# Shaping a minibinder against PhoP

The target is the bacterial alkaline phosphatase synthesis transcriptional regulatory protein PhoP.

Target sequence: MVTVLVAARDAATREAVAAALYARRHEAVLAADLESARRSLHSLRAEALVLSTDLGLRGVRELALLVAGQEPAVPVLFLATLDERWTAGALPRRPGLDEVLVRPCAGHEVAQAVARLLQRAEGDFVQIGPAHLHRPSRELRGVGGVVALTATEAHLLEYLARRRGRVVPVAELLEQVWGFPAGEGPAGTVRAHMRNLRIKLRQASAGEVHVRTLHRHGYLLE

Starting minibinder: GPLEALLRDAKIQYRAALRRYNEIDAERDDDDDDDDDDDRNRELMRLEEFLRQLAKFIQEVQAAIS

Modelled complex:
Amino acid sequence: MVTVLVAARDAATREAVAAALYARRHEAVLAADLESARRSLHSLRAEALVLSTDLGLRGVRELALLVAGQEPAVPVLFLATLDERWTAGALPRRPGLDEVLVRPCAGHEVAQAVARLLQRAEGDFVQIGPAHLHRPSRELRGVGGVVALTATEAHLLEYLARRRGRVVPVAELLEQVWGFPAGEGPAGTVRAHMRNLRIKLRQASAGEVHVRTLHRHGYLLE
Amino acid sequence: GPLEALLRDAKIQYRAALRRYNEIDAERDDDDDDDDDDDRNRELMRLEEFLRQLAKFIQEVQAAIS
């Protein structure tokens, strides 16, 4: 069950979308104007935003940019005119996170798109304590800022995050992250990449996320 | 056959490169300075990449023999 904020001027649109979301066991919070939408975003943790350009394209763009600056990232489904969908730069759509449907659309079409966004957003981000790794961009995002990771650093971090709280041996990392044959990988490689990853974790998380070295046993993401 | 010979040669190269990596890495030793010797770090990264590619090649040749 998730909470979806549905911001649209047209009441029939809000009602049809809400009914379709309730049928999928989600909660819908409705906003008929941009001011109400802003207030709801401050008072609620919405996991997705449905945002219709019938509220005014300029104000919709401004709200979308405000949401894009927030943590955690909230996917946006834009309900837009055909022209708005196909005009480059008309909507601040974040590739891989946001989506556009051409209005008018049935409530069930909107609910399906929301389900896709939620599933994709979960797959595109790895939670790292108070920080998040965005897989497509390899960006580590946290209160300390945004830090770019190398492909190896991102793979290493995700591997540890999936096994959070568990000590991961160096031999396992050499095999699973680097693809080396069992027992025949260059062990110093893990140390070198971990040193770099540790610096970046400290930076992005403002010191809140740590990888510990457990001598002779491996590495642990707390 | 020719795939087995190729596999044998690739494994010899792999082990030589791994030995070279470990020799260079051990020269850094307990001082932990590191800072760094940028030339050493560059060489270790080059050897790491070579070892990755060669490990992948070995796996592919082994699969082709199977």

All structures and binding effects here are computed estimates, untested by experiment.

## The target's F180–P186 loop

The first step combines Y14F, L51M and I58Q. The binder's Y14 rests against the target's F180, P181 and E184 and hydrogen-bonds to the E184 backbone. Across on the binder's second helix, L51 touches target F180 and P186, while I58 has no lasting partner.

Predicted binding is improved, and this becomes the baseline. F14 gives up the hydrogen bond but adds contact with G185, M51 keeps leucine's partners, and Q58 grazes P181. Binder A55 now meets F180, and L18 trades E184 for G185. A closer nonpolar fit around the loop may help, though no single substitution can take the credit.

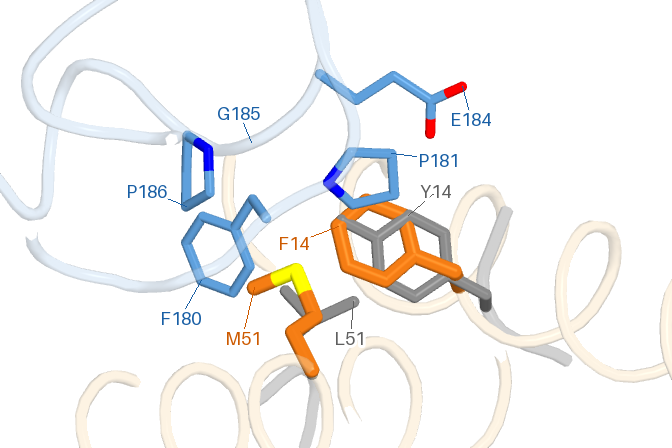
Y14F and L51M beside target F180, P181, E184, G185 and P186, with old side chains gray, new ones orange and target residues blue. Here and below, any dashes link polar atoms that lie close in one sampled model; some don't hold up in repeat predictions, and the text doesn't count them.

## Around W178, T189 and H193

Next comes E48R. The binder's E48, on its second helix, hydrogen-bonds to target W178, T189 and H193 and lies against both rings. Predicted affinity falls sharply, and the binder can no longer be placed reliably. Arginine is longer, oppositely charged and a hydrogen-bond donor, so it probably cannot serve partners that suit an accepting carboxylate.

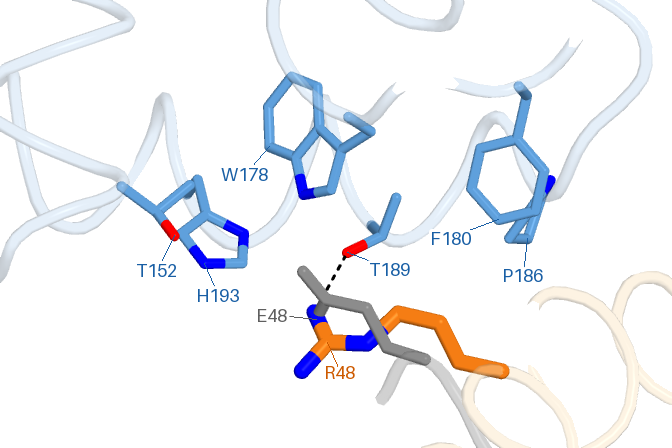
E48R near target W178, T189 and H193.

E48T puts a short polar side chain among the same target residues. Predicted binding is reduced. T48 touches and hydrogen-bonds to T189 but loses W178 and H193, likely for lack of reach. Binder R52 picks up bonds to the backbone of target V177 and W178, while F14 loses much of its loop contact.

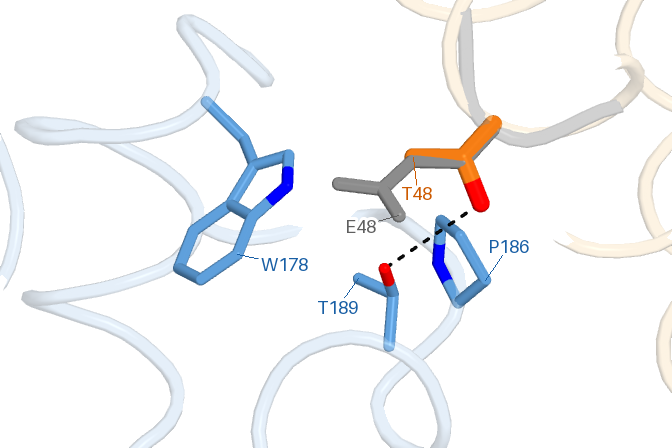
E48T near target W178, P186 and T189, with the old binder overlaid on the new pose.

The next step joins E48R with Y21M and A55L. Besides the glutamate's network, this affects binder Y21, which lies along target P186, G188 and T189 and bonds to the T189 backbone, and A55, beside F180. The set is computed to be very unfavorable, leaving no trustworthy arrangement. E48R does that alone, so we learn little about the other two.

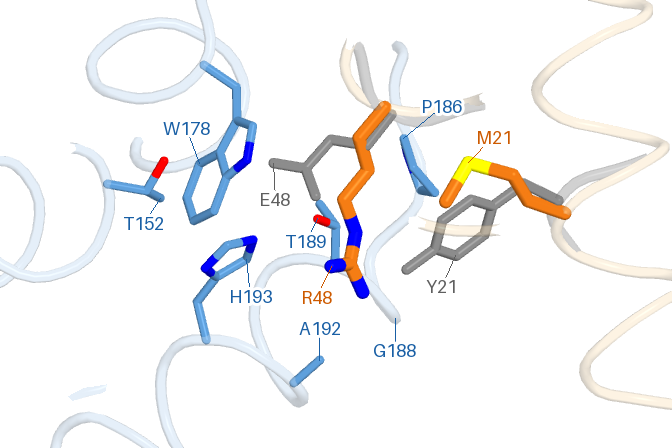
E48R and Y21M near target W178, P186, T189 and H193, with the variant overlaid on the earlier pose.

## Where the two helices meet the loop

M51R, R52M and Q59H all alter the second helix. M51 touches target F180 and P186, R52 lies against W178 and F180 and hydrogen-bonds to T152, and Q59 bonds to the G179 backbone. Predicted binding is much weaker, and the binder's position becomes uncertain. Putting a charge against the nonpolar F180 and P186 is a plausible cause, but it is not tested separately.

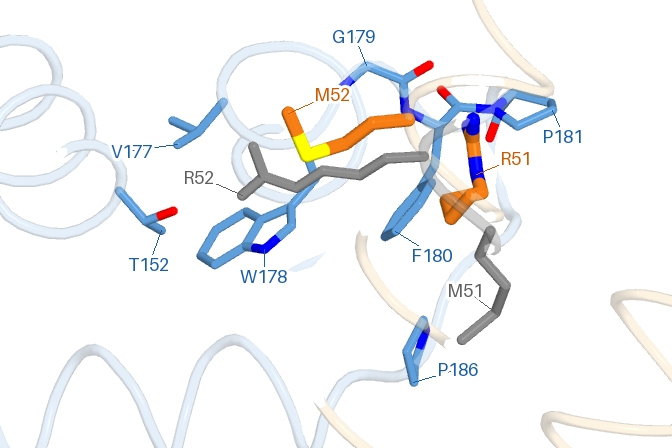
M51R and R52M near target T152, W178, F180 and P186, with the variant overlaid on the earlier pose.

R20E, Y21W and E48V follow. Binder R20 has no regular target partner, Y21 covers the P186–T189 stretch, and E48 links W178, T189 and H193. Together they are predicted to be very harmful, and no dependable complex emerges. Valine cannot make glutamate's hydrogen bonds, and tryptophan may also be too bulky.

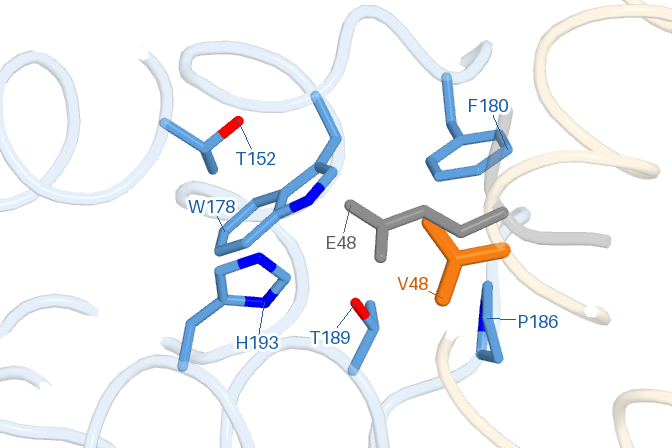
E48V near target W178, T189 and H193.

On the first helix, F14H, L18F and D25F come together. F14 covers target F180, P181, E184 and G185, L18 touches G185 and P186, and D25 forms a salt bridge with R191. Predicted affinity falls steeply, with no convincing placement. Phenylalanine cannot keep the salt bridge and may crowd the loop at position 18, though the effects cannot be separated here.

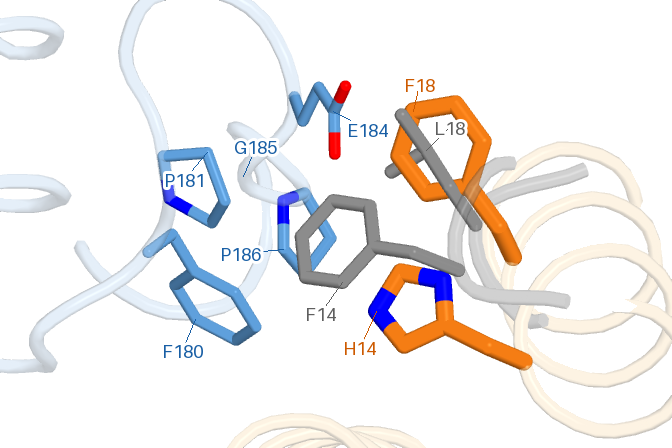
F14H and L18F beside target F180, P181, E184, G185 and P186.

## The surface around T189

E48K swaps the binder's acidic link to target W178, T189 and H193 for a flexible amine. Predicted binding is greatly reduced, and the complex is poorly defined. Like arginine, lysine reverses the charge and cannot accept hydrogen bonds, which likely explains their shared result.

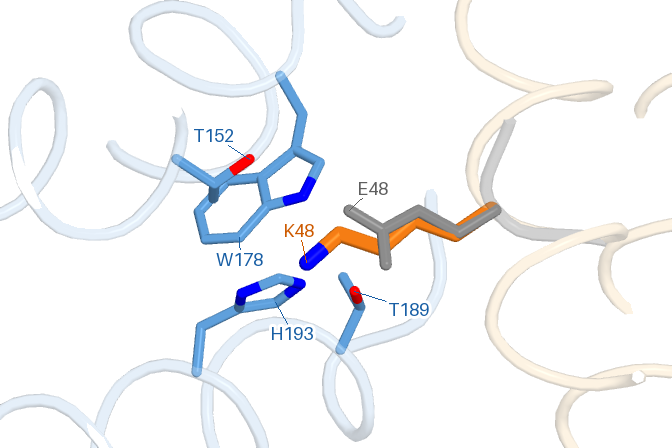
E48K near target T152, W178, T189 and H193, with the variant overlaid on the earlier pose.

Another step combines Y21H, R52M and A55I. Binder Y21 contacts target P186, G188 and T189, R52 contacts T152, W178 and F180, and A55 touches F180. The combination is computed to be unfavorable.

The binder settles differently. H21 hydrogen-bonds to T189 but no longer nestles against it, M52 loses the T152 bond, and I55 meets P181 in place of F180. Binder R28, D38 and N41 gain contacts with target R191, R195 and A192 respectively, while F14 and L18 lose part of the loop. The new contacts apparently do not compensate.

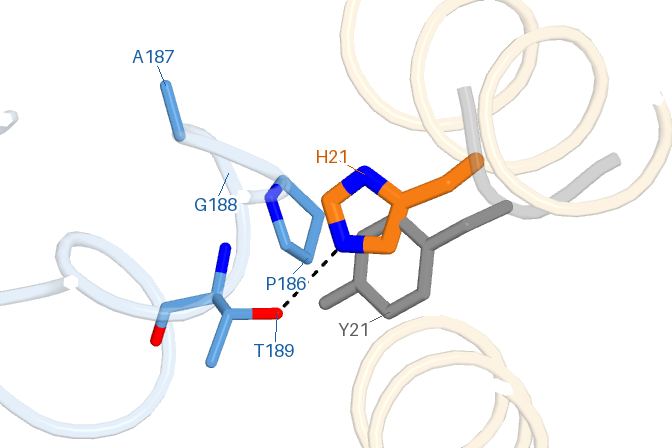
Y21H beside target P186, G188 and T189.

## The loop around G185

F14H now appears alone, replacing the binder ring that spans target F180, P181, E184 and G185. Predicted binding is weaker. H14 bonds to the E184 backbone, as the original tyrosine does, but otherwise touches only F180. Binder L18 loses G185 and A55 loses F180, although R52 gains a bond to the target's V177 backbone. Broad nonpolar coverage seems to matter more at position 14 than a hydrogen bond.

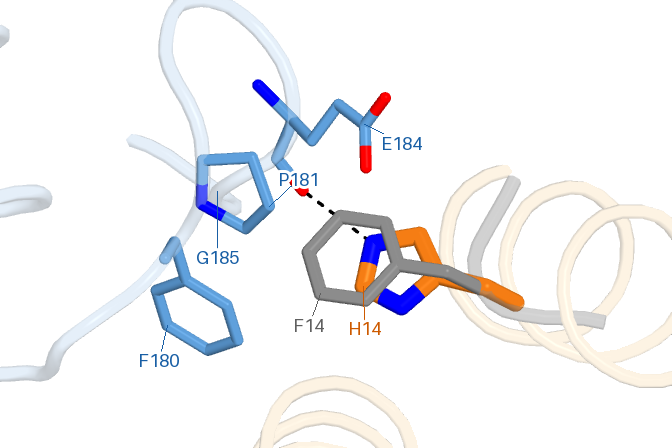
F14H beside target F180, P181, E184 and G185.

One helical turn along, L18N changes the binder side chain touching target G185 and P186. Predicted affinity rises, making this the new baseline. N18 has the same partners as leucine, so the contacts do not explain the gain. A compact amide might simply sit more comfortably beside exposed loop backbone.

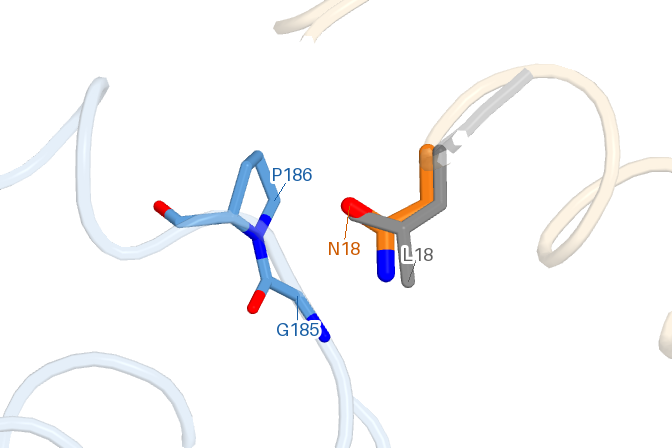
L18N beside target G185 and P186.

## W178 and its neighbors

E48M offers an uncharged side chain of similar reach in place of the glutamate bonded to target W178, T189 and H193. It is predicted to be very harmful, and the binder finds no reliable seat. Avoiding positive charge is evidently not enough: the site seems to need glutamate's polar tip as well as its length.

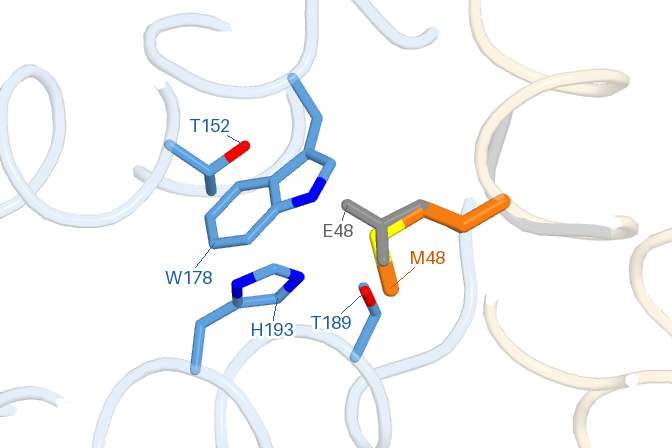
E48M near target T152, W178, T189 and H193, with the variant overlaid on the earlier pose.

R52E reverses the charge of the binder residue that bonds to target T152 and lies across W178 and F180. Predicted binding is reduced. E52 keeps both aromatic contacts but drops the hydrogen bond. That loss could matter, as could placing a negative charge against aromatic rings and near the binder's own E48.

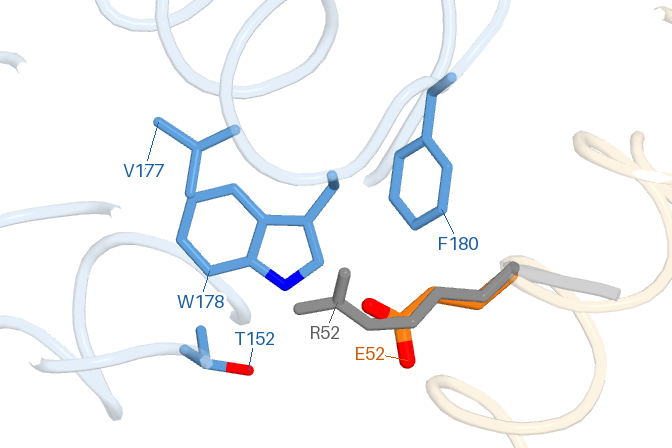
R52E near target T152, W178 and F180.

F14E, E48R and Q58I are then tried together. Binder F14 covers the target loop, E48 bonds to W178, T189 and H193, and Q58 just brushes P181. Predicted affinity falls a long way, with no credible docking. E48R is probably sufficient cause, although F14E also removes a ring and sets an acid near target E184.

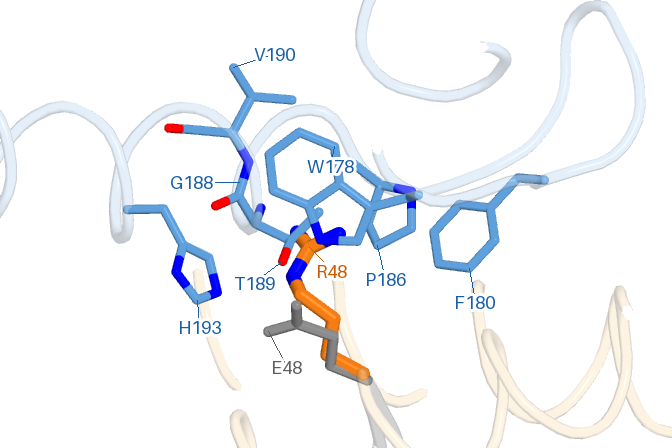
E48R near target W178, T189 and H193, with the variant overlaid on the earlier pose.

D33G, D35P and R52Q make up another step. Binder D33, in the connecting loop, and D35, early in the second helix, do not engage the target, whereas R52 meets T152, W178 and F180. Predicted binding is essentially unchanged, and the baseline stays.

G33 and P35 remain free of the target. Q52, like E52, keeps the aromatic contacts without the T152 bond. This suggests the bond is dispensable and glutamate's charge is the likelier problem, although the accompanying substitutions could mask a cost.

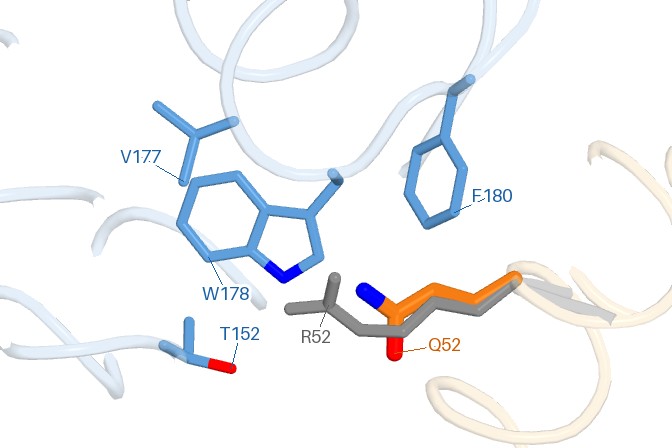
R52Q near target T152, W178 and F180.

## The interface as a whole

The best design carries Y14F, L18N, L51M and I58Q. Its complex is modeled with confidence, and its predicted binding is much stronger than the starting design's.

Final sequence: GPLEALLRDAKIQFRAANRRYNEIDAERDDDDDDDDDDDRNRELMRLEEFMRQLAKFQQEVQAAIS

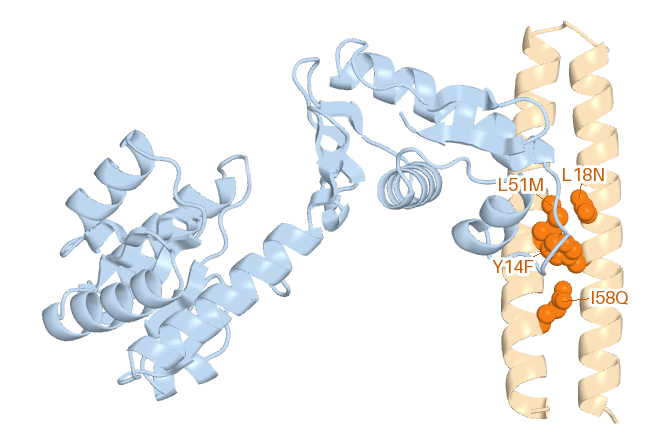
The final complex, with the target pale blue, the binder pale orange and side chains that differ from the start shown as orange spheres.

Above all, the predictions favor glutamate at binder position 48, bonding to target W178, T189 and H193. Positive, nonpolar and shorter replacements all reduce predicted binding.

Against the target's F180–P186 loop, they favor phenylalanine over histidine at binder position 14, and asparagine over leucine at 18. Methionine at 51 and a small alanine at 55 complete the nonpolar surface, though neither is tested alone. Position 52 suits arginine, and apparently neutral glutamine, against target W178 and F180, but an acid there is best avoided.

The best model also retains binder Y21 along target P186–T189, salt bridges from binder R15 and D25 to target E184 and R191, and a bond from binder Q59 to the target's G179 backbone. Their individual worth is unknown, but the predictions give no encouragement to trade them, or any coverage of the loop, for contacts elsewhere.